Antibody Fv replacements against a bacterial acyl carrier protein

The target is a bacterial acyl carrier protein: MKDIIKQTYMEVLEQTGAELLVPDLENDVILLESGLDSLGFAILVATLDEKLGFDPFTMMDRPFYPSTFGEFVDIYEKMNPNK

The starting binder, with VH and VL each numbered sequentially: VH: EVQLVESGGGLVQPGGSLRLSCAASGFNLNFRVMNWVRQAPGKGLEWVGEILAVLDLITTHYAESVKGRFTISRDDSKNSLYLQMNSLKTEDTAVYYCARLLFRLKDGLIHFLGFDPWGQGTTVTVSS VL: DIVMTQTPLSLSVTPGQPASISCKSSQSPPNKRVADFVNWVLQKPGQSPQRLIYETSKRSSGVPDRFSGSGSGTDFTLKISRVEAEDVGVYYCMQRLELPTFGQGTKLEIK

Predicted complex (target, then binder):
Amino acid sequence: MKDIIKQTYMEVLEQTGAELLVPDLENDVILLESGLDSLGFAILVATLDEKLGFDPFTMMDRPFYPSTFGEFVDIYEKMNPNK
Amino acid sequence: EVQLVESGGGLVQPGGSLRLSCAASGFNLNFRVMNWVRQAPGKGLEWVGEILAVLDLITTHYAESVKGRFTISRDDSKNSLYLQMNSLKTEDTAVYYCARLLFRLKDGLIHFLGFDPWGQGTTVTVSS
Amino acid sequence: DIVMTQTPLSLSVTPGQPASISCKSSQSPPNKRVADFVNWVLQKPGQSPQRLIYETSKRSSGVPDRFSGSGSGTDFTLKISRVEAEDVGVYYCMQRLELPTFGQGTKLEIK
Repeated sequence: MKDIIKQTYMEVLEQTGAELLVPDLENDVILLESGLDSLGFAILVATLDEKLGFDPFTMMDRPFYPSTFGEFVDIYEKMNPNK
Repeated sequence: EVQLVESGGGLVQPGGSLRLSCAASGFNLNFRVMNWVRQAPGKGLEWVGEILAVLDLITTHYAESVKGRFTISRDDSKNSLYLQMNSLKTEDTAVYYCARLLFRLKDGLIHFLGFDPWGQGTTVTVSS
Repeated sequence: DIVMTQTPLSLSVTPGQPASISCKSSQSPPNKRVADFVNWVLQKPGQSPQRLIYETSKRSSGVPDRFSGSGSGTDFTLKISRVEAEDVGVYYCMQRLELPTFGQGTKLEIK
């Protein structure tokens, strides 16, 4: 899960012309300070829905707002319908 | 299952204020571009504004005709967005729709896939 | 500021006959890779708008195959091969390359 999300994150960065603002996407990285802007994150979630076949943010009973990369990955792992 | 439901429309005098609500179900507003579009009686569709809210980052844009008078916001605990309308004019009389913008990254390009879904609309009448 | 211009603004069509609606954008996409930027919206009488066609030619779910979209550059067309009574309403083209703009609308009626 983490590897797919990380790879997709890097694809969105490249295609939008943004730069990674940290050495690597570690679990403690603050999402809003990592490289993607608001639109970049919206594109990331839409692209992951296509790649993974689900959108965890539509499957949740309550909104969850991950602040770190690790929290972002955790929501995908928890909401994965194939586990 | 994905739905948008507007509410808060009504009759208001010129110079007055009104707040519209749009409740989303089947998806989270976070990471989404949400829009308000209006339709005056007997007229076509007119875009009003958009909000993109990603965590603590909020980006809004407005049509020139409403800039400075209308404000879009969201309440994450209610999965809802709002349109605050101040200094209302008779030309603001319309049915107001909320809509979700769809998009994807394909072949190295961002594709905007139009608005889906649309809400049912809520009517605002500005009249003395 | 991209202006979308529709013609005609009104159509009256005998059932079973074809219909065609033109939409011209005031600008080409600044990036040639974004050639499929026009969407079509249908608003049936008494209903909210609904997405009909996206990416110039792709039908939304549940849209019959008698609807087709085409175009390139600044010139786009929506065609209905055989108009049925349920097709009445107002058709809008739109874009979101910049901030969203709509055409004036084309009202389709049955003769």

All structures and outcomes here are computed, and none has been checked by experiment.

Step 1. Would you expect VH L57V/L105Y to loosen the binder's hold on the target?

Prediction: No, the hold is about the same. VH Val57 rests against target Leu32, which leucine only grazes. VH Tyr105 keeps target Gln15 but trades Val12 for Glu11 and Thr47. Neither replacement is kept.

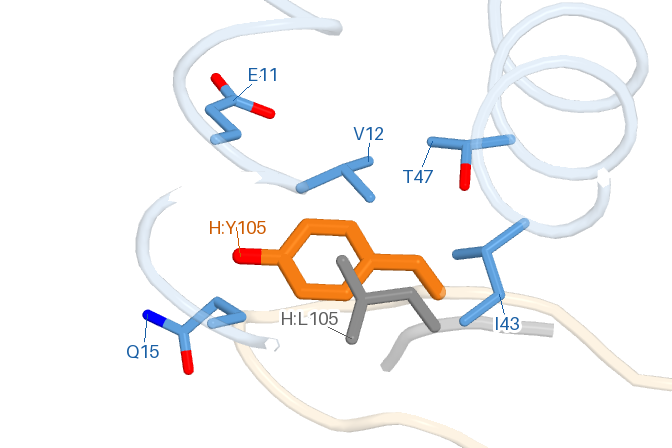
VH L105Y, with the old side chain gray, the new one orange, and target residues including Glu11, Gln15 and Thr47 blue. Throughout, dashed lines are the polar contacts of just the one model drawn; a bond that most other predictions lack is treated as absent in the text.

Step 2. In your view, is VH G108S a gain or a loss for predicted binding?

Prediction: Seemingly neither. A backbone hydrogen bond to target Gln15 replaces a faint contact, and VH Thr59 bonds to target Ser38. These additions bring no clear benefit, so glycine stays.

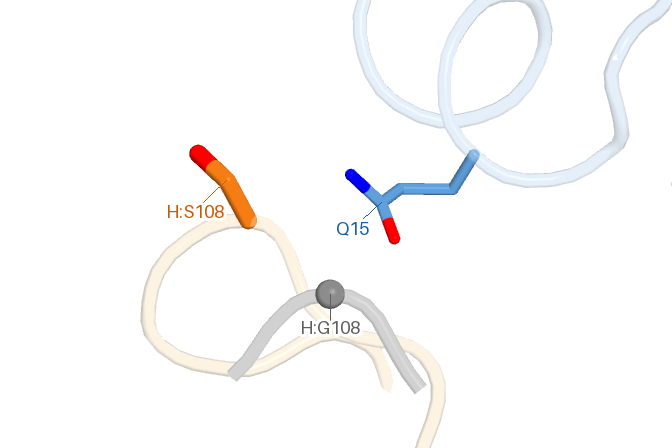
VH G108S beside target Gln15.

Step 3. Which label fits VH L55I/L105R: beneficial, detrimental or neutral?

Prediction: Detrimental. Beforehand, VH Leu55 lies against target Leu31, Leu32, Tyr65 and Pro66, and VH Leu105 against target Val12 and Gln15. The variant cannot be placed reliably, so its contacts offer no explanation and neither replacement can be singled out. Both are dropped.

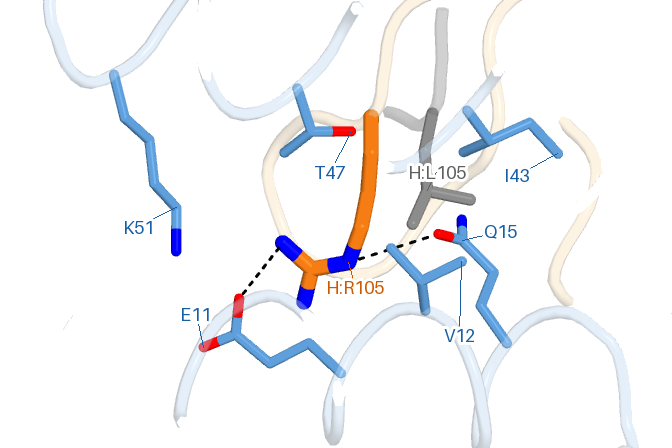
VH L105R near target Glu11, Val12 and Gln15.

Step 4. Might VH F31M be expected to bind more poorly?

Prediction: No, binding should be similar. Methionine keeps target Val45 and Phe57 while losing Phe41 and Phe72, suggesting that a flexible nonpolar chain can stand in for the ring. Phenylalanine is retained.

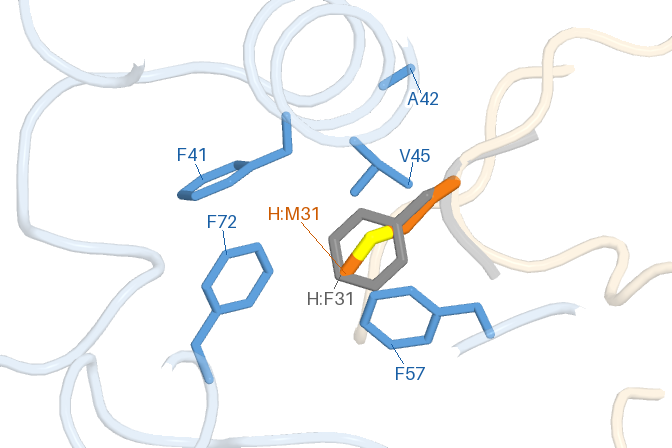
VH F31M among target Phe41, Val45, Phe57 and Phe72.

Step 5. Would you expect VH G26H to weaken the binder's grip?

Prediction: No, the grip is essentially unchanged. Both residues only skim target Thr58, so this position probably lies too far out to matter much. Glycine stays.

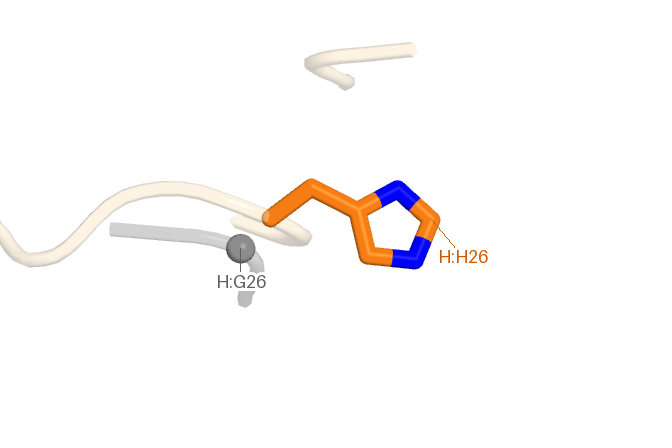
VH G26H, with no target residue close enough to draw.

Step 6. Would you call VH F27L a predicted gain or loss?

Prediction: Seemingly a wash. Phenylalanine leans on target Thr58, whereas leucine hardly reaches it, so that contact appears dispensable. The replacement is set aside.

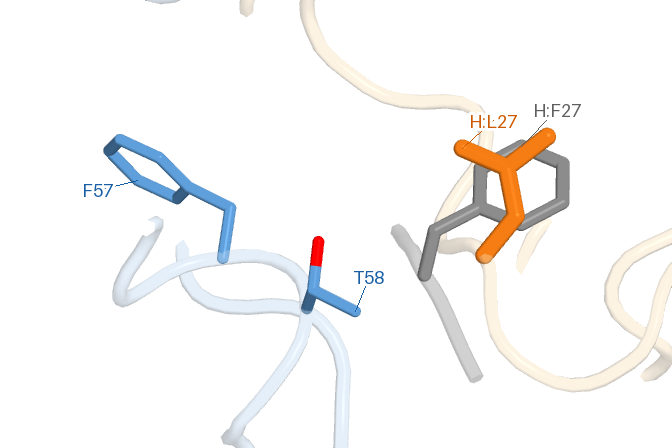
VH F27L near target Phe57 and Thr58.

Step 7. Is VH N28F/F31Y beneficial, detrimental or neutral?

Prediction: Neutral. VH position 28 shifts from target Phe57 to Met60, Arg62 and Pro63. VH Tyr31 keeps target Phe41, Val45 and Phe57 but loses Phe72. Gains and losses may cancel, and the pair is not kept.

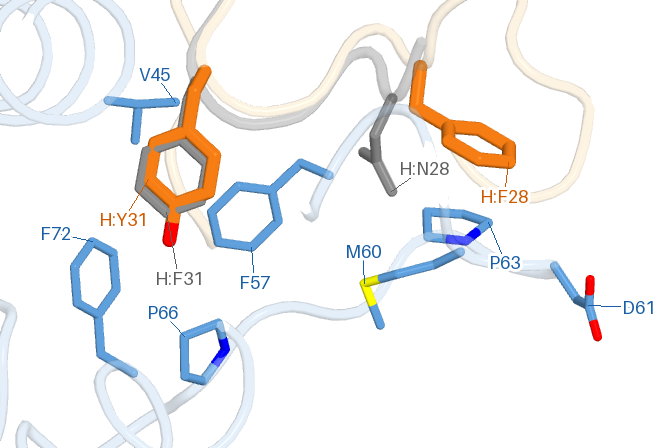
VH N28F/F31Y with target Val45, Phe57, Met60 and Pro63.

Step 8. Might poorer binding be expected from VH N28D?

Prediction: No, it should bind similarly. Asparagine sits against target Phe57, while aspartate only brushes Phe57 and Thr58. Other contacts come and go with little net effect. The starting binder remains the best design so far.

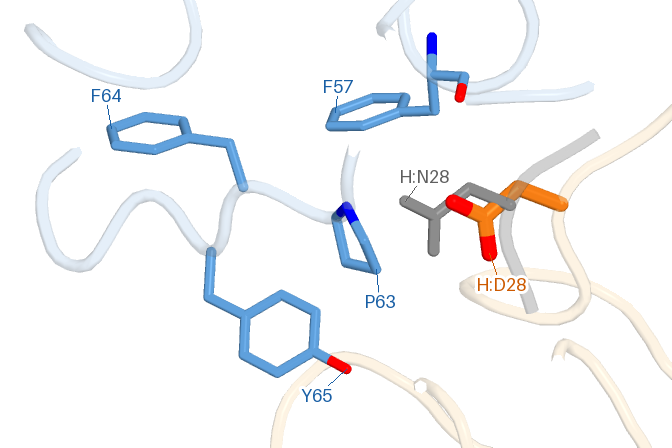
VH N28D near target Phe57, Pro63 and Tyr65.

Step 9. Would you expect VH F103V to loosen the hold?

Prediction: No, it tightens it greatly. Phenylalanine touches target Ala42, Ile43 and Ala46, and valine only Ile43. Elsewhere, VH Asn28 gains a backbone hydrogen bond to target Thr58, while VH Leu57 and Thr59 engage target Ser38, although VH Phe27 and Leu55 lose some packing. The bulky ring may have propped the binder away from this helix. This becomes the best design so far.

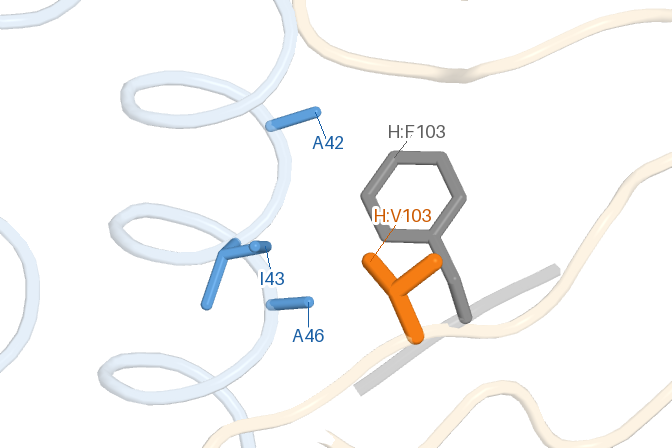
VH F103V facing target Ala42, Ile43 and Ala46.

Step 10. Do you judge VH L57Y a gain or a loss for modelled binding?

Prediction: Seemingly a loss. Leucine meets target Leu32 and Ser38, whereas tyrosine keeps only Leu32, and the bond from VH Asn28 to target Thr58 disappears. The larger ring may shift how the binder sits. Leucine stays.

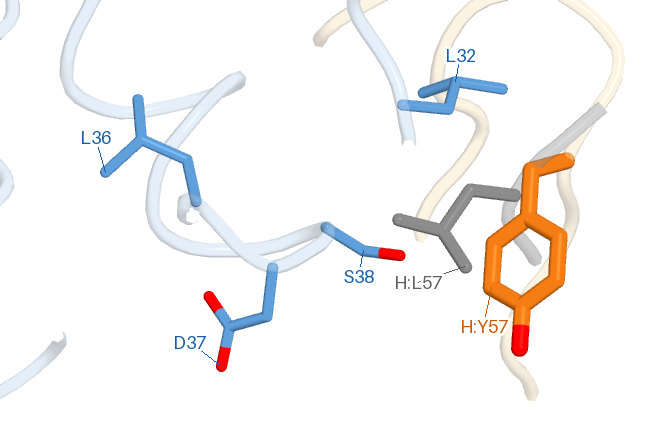
VH L57Y beside target Leu32 and Ser38.

Step 11. How would you label VH R32N: beneficial, detrimental or neutral?

Prediction: Detrimental. Arginine forms a salt bridge with target Asp55. Asparagine, shorter and uncharged, makes no lasting target contact, which probably explains the decline. VH Asn28 also loses its bond to target Thr58. Arginine is retained.

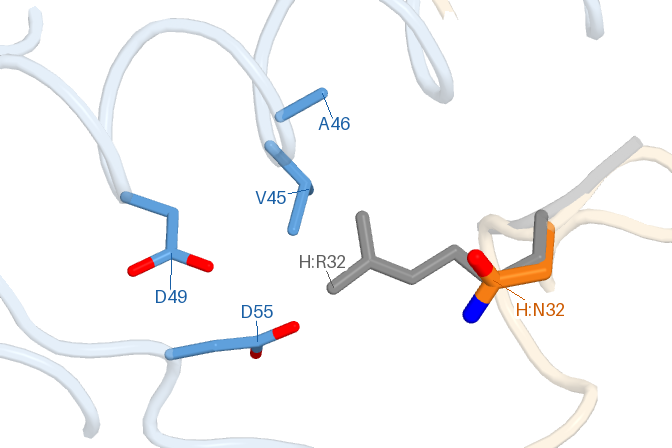
VH R32N near target Asp49 and Asp55.

Step 12. Might VH N28T be expected to bind less well?

Prediction: No, it should bind better. Threonine preserves the contact with target Phe57 and the backbone hydrogen bond to Thr58, and now also nestles against Thr58. Its compact, branched side chain plausibly fits more snugly. It joins VH F103V in the best design so far.

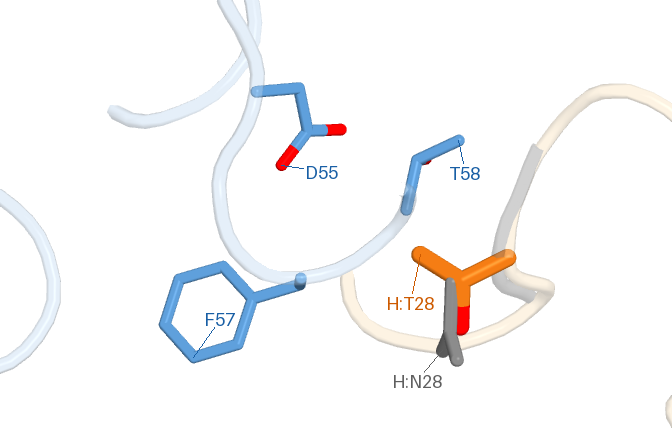
VH N28T beside target Phe57 and Thr58.

Step 13. Would you expect VH L55N/VL R33D to loosen the hold?

Prediction: Yes, it loosens sharply. VH Asn55 keeps target Tyr65 and bonds to the backbone of Pro66, but gives up leucine's packing against Leu32 and Pro66. By this stage VL Arg33 bonds to the backbone of target Glu14 and touches Gln15, whereas aspartate finds no stable partner. VH Thr28 also loses target Thr58. Reduced nonpolar contact, a negative charge near target Glu14, or both could be responsible. The pair is dropped.

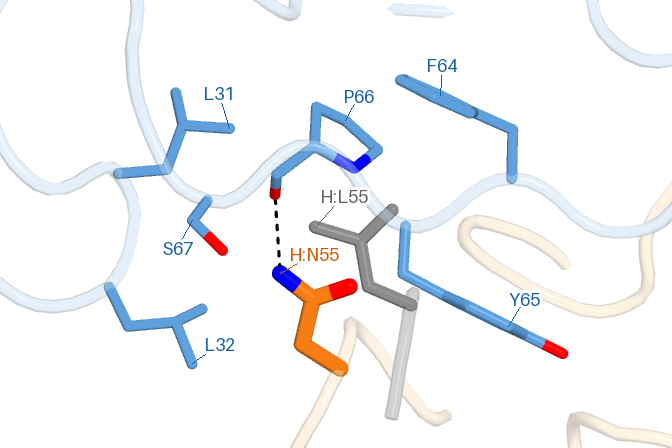
VH L55N among target Leu32, Tyr65 and Pro66.

Step 14. Is VH L52I/VL R33N a predicted gain or loss, in your view?

Prediction: Seemingly a gain. VH Ile52 touches target Ser38 and Leu39, as leucine does. VL Asn33 exchanges arginine's contacts for a hydrogen bond to target Gln15, and VH Ile110 leaves target Ile43. The contacts do not reveal which replacement helps. Both are carried forward.

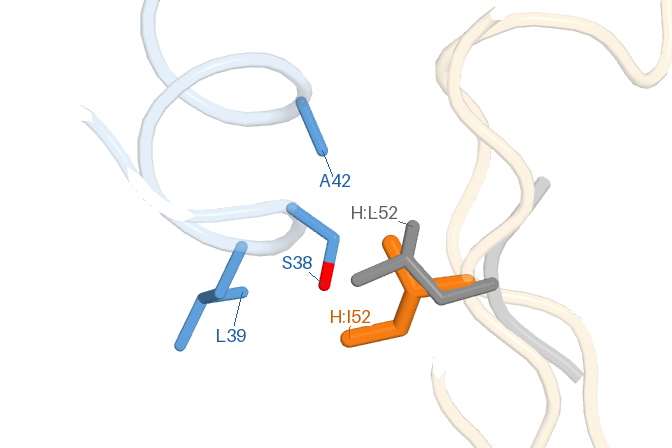
VH L52I beside target Ser38, Leu39 and Ala42.

Step 15. Which describes VH R32Y: beneficial, detrimental or neutral?

Prediction: Strongly detrimental. The salt bridge to target Asp55 becomes a hydrogen bond, VH Thr28 loses its bond to target Thr58, and VH Phe112 leaves target Leu39. As with asparagine, a neutral side chain appears unable to substitute for the positive charge. Arginine stays.

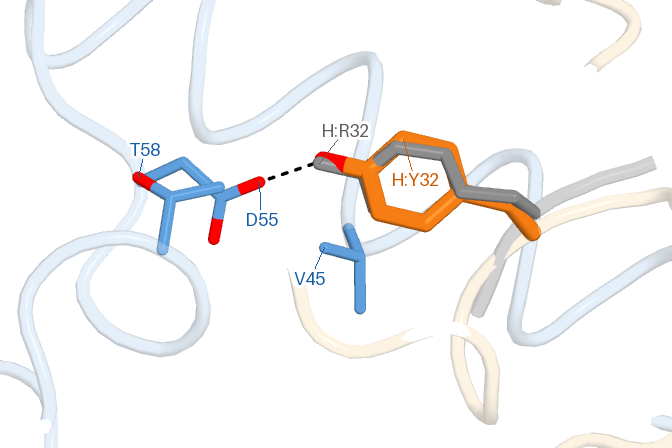
VH R32Y near target Val45, Asp55 and Thr58.

The best design overall carries VH N28T/L52I/F103V and VL R33N, and is predicted to bind far better than the start, with a confidently modelled interface: VH: EVQLVESGGGLVQPGGSLRLSCAASGFTLNFRVMNWVRQAPGKGLEWVGEIIAVLDLITTHYAESVKGRFTISRDDSKNSLYLQMNSLKTEDTAVYYCARLLVRLKDGLIHFLGFDPWGQGTTVTVSS VL: DIVMTQTPLSLSVTPGQPASISCKSSQSPPNKNVADFVNWVLQKPGQSPQRLIYETSKRSSGVPDRFSGSGSGTDFTLKISRVEAEDVGVYYCMQRLELPTFGQGTKLEIK

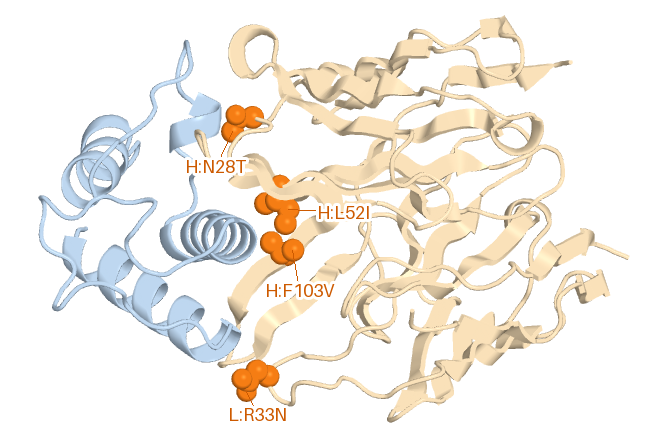
The final complex, with the target pale blue, the binder pale orange and the side chains that differ from the start as orange spheres.

The predictions favor a small nonpolar side chain at VH 103 against target Ile43, arginine at VH 32 paired with target Asp55, and threonine at VH 28 against target Phe57 and Thr58. They also favor leucines at VH 55 and 57 around target Leu32 and, as a pair, VH Ile52 by target Leu39 with VL Asn33 by target Gln15. VH 31 covers the nonpolar patch around target Val45 and Phe57, where phenylalanine or methionine serves. In the final model, VH Arg104 and Lys106 also form salt bridges with target Glu50, though neither position is varied here.

The predictions argue against bulky rings at VH 103 or 57, neutral residues at VH 32, and the combinations VH L55I/L105R and VH L55N/VL R33D. Extra hydrogen bonds alone need not help, and a smaller side chain can be preferable when it lets the rest of the binder settle against the target.